# Nanobody substitutions against a DUF960 domain-containing protein

Target, a DUF960 domain-containing protein: MINTDMYITKGIQEHFSVPVQQVLWNIVMQREREAKKQGIKPDYLSVFHIRDTENKDEACIKLLQEEPPYSYKYRIKTKETFKKRKVYVIREDRNDIGSSYFVMLLPEEY

Starting nanobody, numbered sequentially along the chain: QVQLVESGGGLVQPGRSLRLSCAASGYTLSNAILAWYRQAPGKQRELVASIYRGGSPVYADSVKGRFTISRDNGKNTVYLQMNSLKPEDTAVYYCNVGRKGYWGQGTQVTVSS

Predicted structure:
Amino acid sequence: MINTDMYITKGIQEHFSVPVQQVLWNIVMQREREAKKQGIKPDYLSVFHIRDTENKDEACIKLLQEEPPYSYKYRIKTKETFKKRKVYVIREDRNDIGSSYFVMLLPEEY
Amino acid sequence: QVQLVESGGGLVQPGRSLRLSCAASGYTLSNAILAWYRQAPGKQRELVASIYRGGSPVYADSVKGRFTISRDNGKNTVYLQMNSLKPEDTAVYYCNVGRKGYWGQGTQVTVSS
């Protein structure tokens, strides 16, 4: 059973609505759960590319991880405009104390 | 050999301030993820604040607005400014280099009337 602390930076708080933040958290946690079932430990760094699509009530969210390689696209209904935005989610593993936490932040905040 | 040495702890009354320092030797902090954790008796060690190389911090909800983490790469030191201290802030405070598993020895902070 994973009890996971999740943190956001001021940049995330200021630039992304709570609904969008929650979508990104759900994607990360889904990736973590699915990888665990497969015996895979996901990359600690998740890179999200968020962009508008040709449909004004929609955005595309692409999750990328490098090691192991993973890529997946999500489409969400939203009236918000993103143009092109990048968001990081980092898992900080603390194996020495048996816990982990996640931080959502902007690339320039890293 | 890496050493992290915390200082600045003590006994203070509620509402007062303390500034914790953690100086590193044997390891250069400039590109590291730095954190302060705390542990009260009988509780698990919990994250208080973390700061990335780019200087953006995150804070536990219980300390947000009262505590400030900062780094001084020239002094190879990370700080925790603790304002408006409450009795529930009483704990041993540890500095940590994230992902490397380096910990200081801890400094006691006691907030009591």

All structures and effects on binding described here were predicted by computation, and none was measured.

## CDR2 and neighboring loops

The starting nanobody served as the template, the design against which each mutant was compared until a better one replaced it. The first mutant carried p.Val58Ile in CDR2, where valine rested against the target's Tyr7, Thr9 and Val103. The substitution was predicted to favor complex formation, and this mutant became the template. Ile58 kept Tyr7 and Val103 and exchanged Thr9 for Tyr101, while the binder's Ser56 gained contact with Thr9 and a hydrogen bond to Glu109. The extra carbon probably filled this hydrophobic patch of the target's strands more fully.

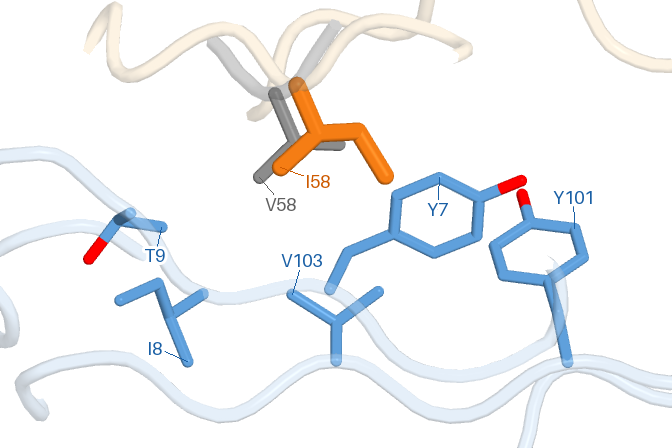
Close-up of p.Val58Ile, with the old side chain in gray, the new one in orange, and target residues including Tyr7, Thr9, Tyr101 and Val103 in blue. Here and below, any dashes link polar atoms that lie close in one sampled model; only those that persist from model to model count as bonds in the text.

The next mutant carried p.Gly55Gln, at a CDR2 glycine that only grazed the target's Glu109. Modelled binding dropped sharply, and the template was kept. The mutant could not be placed reliably on the target. The loop may have needed glycine's backbone freedom, or lacked room for a side chain.

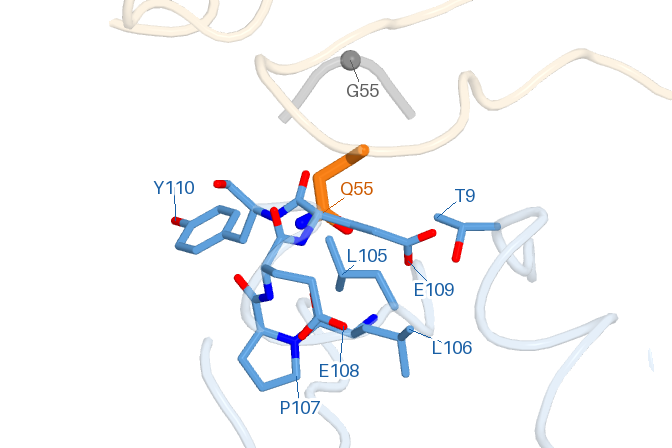
The p.Gly55Gln mutant overlaid on the template's pose, near target Thr9, Leu105, Glu109 and Tyr110.

One mutant combined p.Asn31Thr, p.Tyr52Phe, p.Ser56Ala and p.Gly98Pro. Asn31 had no stable target contact, and Gly98 brushed the target's Arg94. Tyr52 hydrogen-bonded to Glu92 and lay against Val103, Leu105 and Tyr110, while Ser56 touched Thr9 and bonded to Glu109. The combination was predicted to make a looser binder and was dropped. Phe52 kept the packing and added Ile90 but could not bond to Glu92, and Ala56 retained only packing against Glu109. Thr31 stayed clear, Pro98 skimmed Glu92 and Tyr101, and the binder's Asn96 and Arg99 lost their hydrogen bonds to Arg94 and Tyr110. The lost polar contacts plausibly mattered, but no single substitution could be blamed.

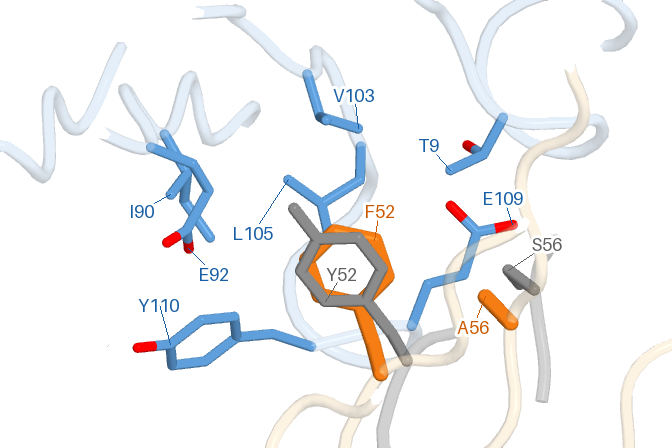
Close-up of p.Tyr52Phe and p.Ser56Ala with target residues including Ile90, Glu92, Leu105 and Glu109.

The substitution p.Gly54Ser changed a CDR2 residue whose backbone hydrogen-bonded to the backbone of the target's Glu109. With serine introduced, binding was predicted to improve greatly, and this mutant became the template. Ser54 both bonded to the Glu109 backbone and packed against that residue. The binder's Tyr37 gained packing against Arg94, although Ser56 gave up its Thr9 contact and its bond to Glu109. A small polar side chain probably added contact with the target's C-terminal end without crowding it.

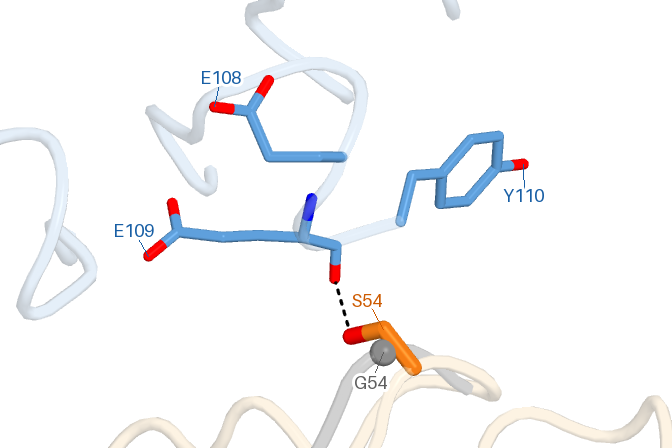
Close-up of p.Gly54Ser beside target Glu108, Glu109 and Tyr110.

## Edges and center of the binding surface

The substitutions p.Ile33Phe, p.Ser50Val, p.Tyr59Asn and p.Gly98Val were made together. The original residues made only glancing contact with the target's Glu92, Tyr101, Tyr7 and Arg94, respectively. Predicted target engagement was greatly reduced, so the template stood. Phe33 reached Tyr110, while the other new side chains remained marginal. The binder's Tyr37 and Trp103 lost hydrogen bonds to Arg94 and Asp96, and Ile58 shifted from Tyr101 to Thr9. Added bulk may have disturbed the fit of the framework against the target.

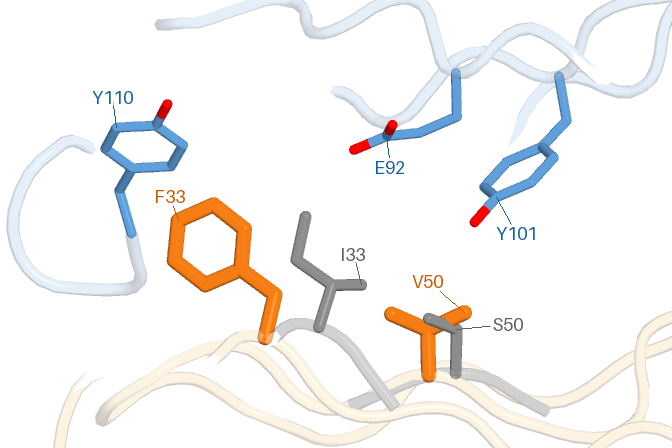
Close-up of p.Ile33Phe and p.Ser50Val with target Glu92, Tyr101 and Tyr110.

Next, p.Asn31Thr was tested alone, at a CDR1 position with no lasting target contact. It was predicted to leave complex formation essentially unaffected and was not carried forward. Thr31 also stayed off the target, suggesting that it had contributed little to the decline of the earlier combination containing it.

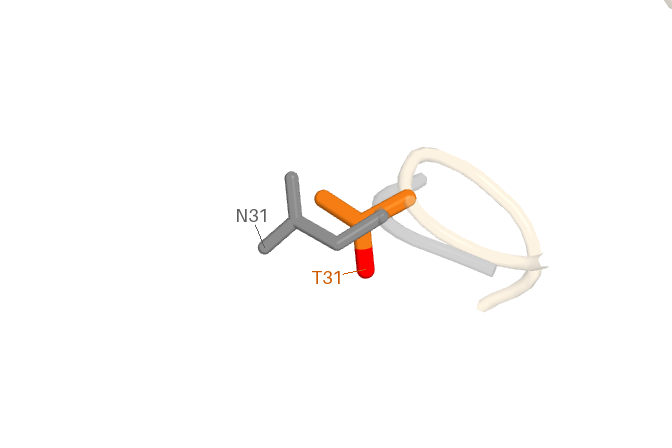
Close-up of p.Asn31Thr, with no target residue near enough to be drawn.

In p.Ser56Pro, the CDR2 residue replaced had been resting against the target's Glu109. Modelled binding fell steeply, and the mutant was set aside. No dependable binding pose emerged. Proline restricts the backbone and lacks an amide hydrogen, either of which could have distorted the loop that presented Tyr52 and Ser54.

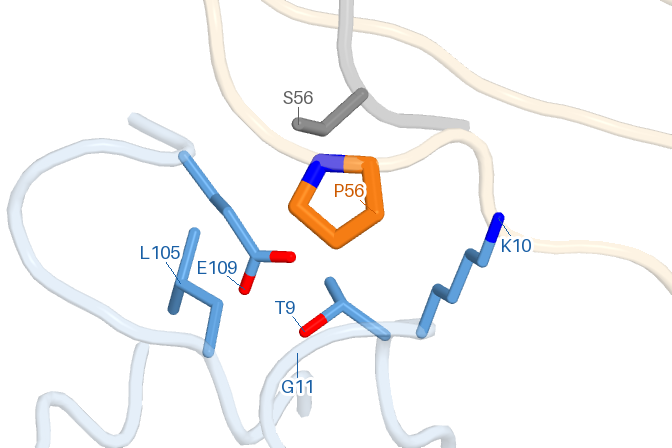
The p.Ser56Pro mutant overlaid on the template's pose, near target Thr9, Lys10, Gly11 and Glu109.

The substitution p.Ser54Lys replaced the serine that packed against the target's Glu109 and bonded to its backbone. The mutant was predicted to bind more loosely than the template, which was retained. Lys54 lost both interactions and lay against Tyr110 instead. Despite the nearby glutamates it formed no salt bridge, and it was probably too long to sit where serine had.

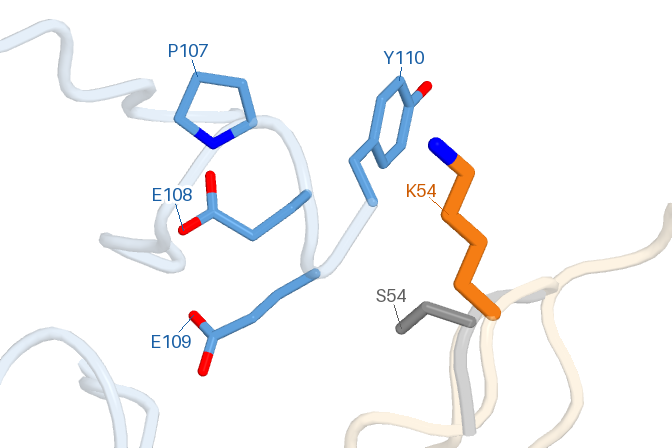
Close-up of p.Ser54Lys with target Pro107, Glu108, Glu109 and Tyr110.

Another mutant combined p.Ile33Arg, p.Tyr52Ile, p.Ile58Val and p.Asn96Glu. Ile33 had skimmed the target's Glu92, and Tyr52 had bonded to it while packing against Val103, Leu105 and Tyr110. Ile58 had covered Tyr7, Tyr101 and Val103, and Asn96 had bonded to Arg94. With these changes, binding was expected to weaken severely, and none was kept. The mutant had no convincing placement on the target. Losing the Tyr52 ring was a plausible cause, though the new charges and the shorter residue at 58 could also have contributed.

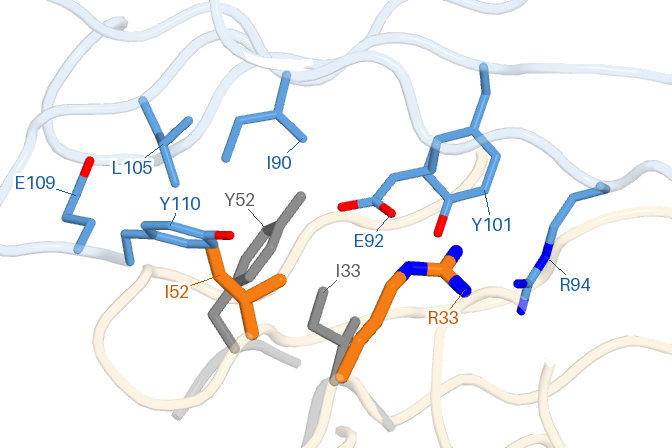
The p.Tyr52Ile and p.Ile33Arg substitutions overlaid on the template's pose, near target Ile90, Glu92, Arg94 and Tyr110.

## Around the target's Glu92

In CDR3, p.Arg99Tyr replaced an arginine that formed a salt bridge with the target's Glu92 and a hydrogen bond to Tyr110. Computed target engagement was much reduced, and the template was unchanged. Tyr99 only brushed Ile90 and Glu92, and the binder's Tyr37 lost its packing against Arg94. A neutral, rigid ring apparently could not replace arginine's charge and flexible reach.

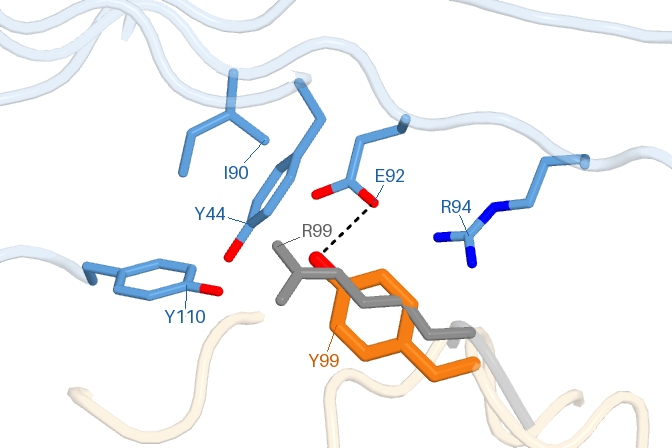
Close-up of p.Arg99Tyr with target Tyr44, Ile90, Glu92, Arg94 and Tyr110.

The single substitution p.Tyr52Arg exchanged the tyrosine that bonded to the target's Glu92 and lay on Val103, Leu105 and Tyr110. It was predicted to disfavor complex formation strongly and was discarded. No trustworthy pose was obtained. Arginine could in principle have paired with Glu92, but its charged group was probably ill suited to the hydrophobic surface that the ring had covered.

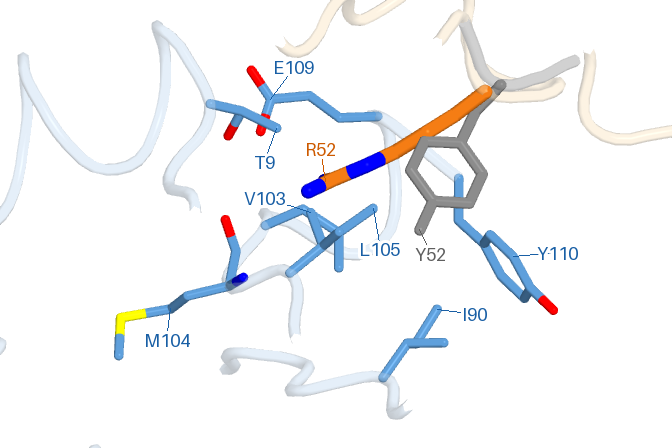
The p.Tyr52Arg mutant overlaid on the template's pose, near target Ile90, Val103, Leu105 and Tyr110.

Then p.Tyr52Arg was joined by p.Ile58Val, p.Tyr59Lys and p.Gly98Thr. Besides the Tyr52 contacts, this involved the packing of Ile58 against the target's Tyr7, Tyr101 and Val103, and the faint contacts of Tyr59 with Tyr7 and Gly98 with Arg94. Modelled binding again dropped sharply, leaving the template in place. The pose remained undefined. Since p.Tyr52Arg alone had done as much, little could be learned about its companions.

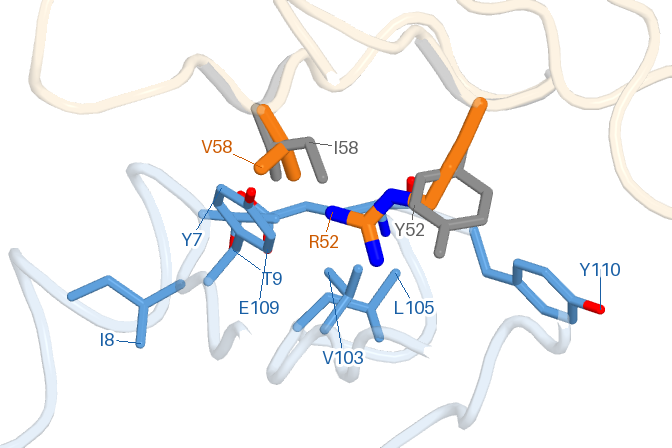
The p.Tyr52Arg and p.Ile58Val substitutions overlaid on the template's pose, near target Tyr7, Thr9, Val103 and Leu105.

## Loops facing the target's Glu109 and Tyr101

The substitution p.Ser54Tyr put an aromatic ring in place of the serine bonded to the backbone of the target's Glu109. It was predicted to make a far looser binder and was not adopted. Like lysine, Tyr54 left Glu109 for Tyr110, and the binder's Ile58 slid from Tyr101 to Thr9. The bulky ring may have displaced CDR2 more widely.

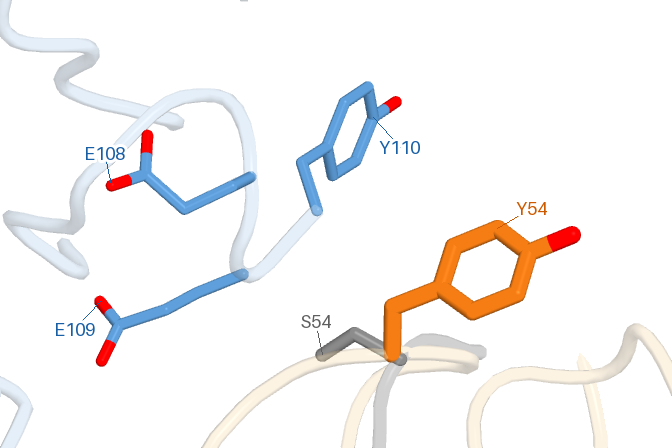
Close-up of p.Ser54Tyr beside target Glu108, Glu109 and Tyr110.

A further mutant combined p.Leu29Phe, p.Ser56Ala, p.Pro57Gly and p.Gly98Gln. Leu29 had no persistent target contact, Ser56 lay against the target's Glu109, and Pro57 and Gly98 grazed Thr9 and Arg94, respectively. With this set introduced, binding was expected to improve, and the mutant became the template. Gln98 packed against Tyr101 and hydrogen-bonded to it, while Phe29, Ala56 and Gly57 behaved much like their predecessors. The Gln98 contact was the visible gain, but changes in loop shape or flexibility might equally have helped, and the four effects could not be separated.

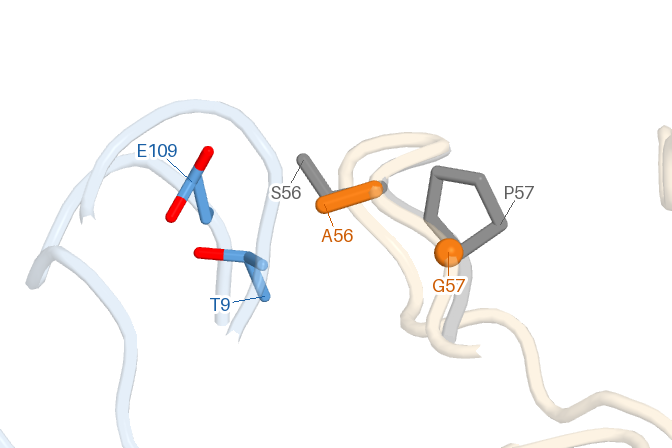
Close-up of p.Ser56Ala and p.Pro57Gly with target Thr9 and Glu109.

On this template, p.Ser54His again replaced the serine that packed against the target's Glu109 and bonded to its backbone. Predicted target engagement was reduced, and serine was kept. His54 packed against Glu109 and Tyr110, but its hydrogen bond went to the Tyr110 backbone instead. The broader contact did not help, consistent with a site that preferred a small residue bonded to Glu109.

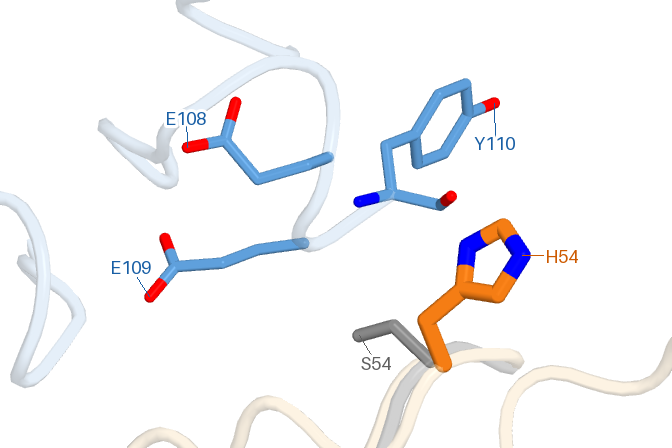
Close-up of p.Ser54His beside target Glu108, Glu109 and Tyr110.

The substitution p.Gln98Ile removed the CDR3 amide that touched and hydrogen-bonded to the target's Tyr101. It was predicted to leave complex formation about the same, so the template was retained. Ile98 only skirted Glu92, Arg94 and Tyr101. In the binder, Tyr52 lost its bond to Glu92 and Ile58 its contact with Tyr101, while Asn96 bonded to Arg94 and Arg99 reached Tyr44. These changes may have offset one another, and the Gln98 hydrogen bond appeared dispensable.

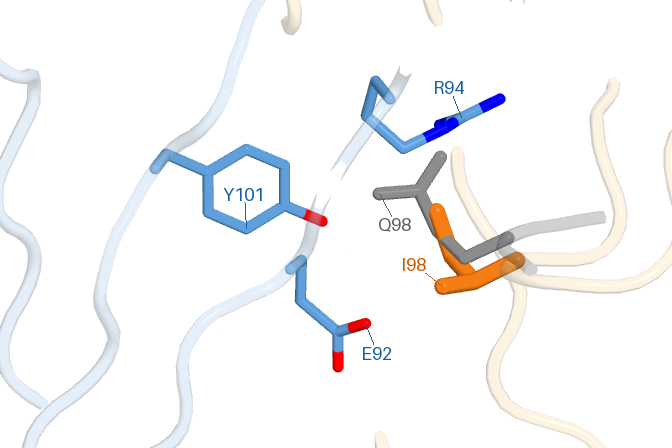
Close-up of p.Gln98Ile with target Glu92, Arg94 and Tyr101.

## The complex as a whole

The best design carried p.Leu29Phe, p.Gly54Ser, p.Ser56Ala, p.Pro57Gly, p.Val58Ile and p.Gly98Gln. It was predicted to bind far better than the starting nanobody, with a confidently modelled interface.

Its sequence: QVQLVESGGGLVQPGRSLRLSCAASGYTFSNAILAWYRQAPGKQRELVASIYRSGAGIYADSVKGRFTISRDNGKNTVYLQMNSLKPEDTAVYYCNVQRKGYWGQGTQVTVSS

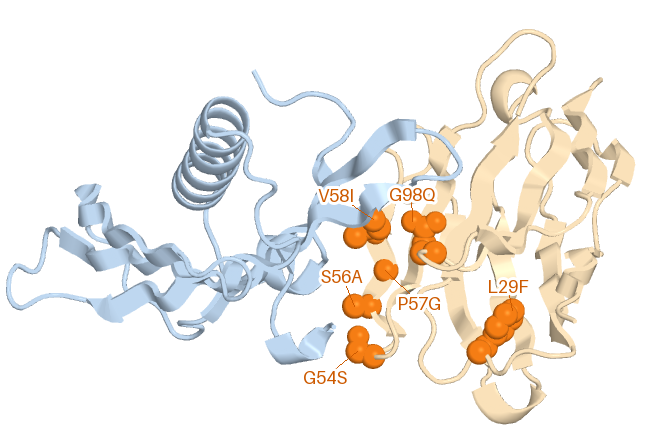
The final complex, with the target in pale blue, the binder in pale orange, and side chains that differ from the start as orange spheres.

The predictions favored a binder that covered the target's hydrophobic strands and paired with the polar groups around them. Tyr52 supplied an aromatic ring for the target's Val103, Leu105 and Tyr110 and a hydroxyl for Glu92. Isoleucine suited position 58 better than valine, against Tyr7, Tyr101 and Val103. Position 54 did best with a small polar serine at the Glu109 backbone, and position 99 with arginine bridging to Glu92. The binder's framework residues Tyr37, Leu47 and Trp103, never substituted, completed the interface at the target's Tyr7, Arg94, Asp96, Ile97 and Tyr101.

Binder position 31 tolerated threonine, and position 98 accepted either glutamine or isoleucine. The predictions argued against large side chains at 54, glutamine in place of Gly55, proline at 56, arginine at 52 and tyrosine in place of Arg99.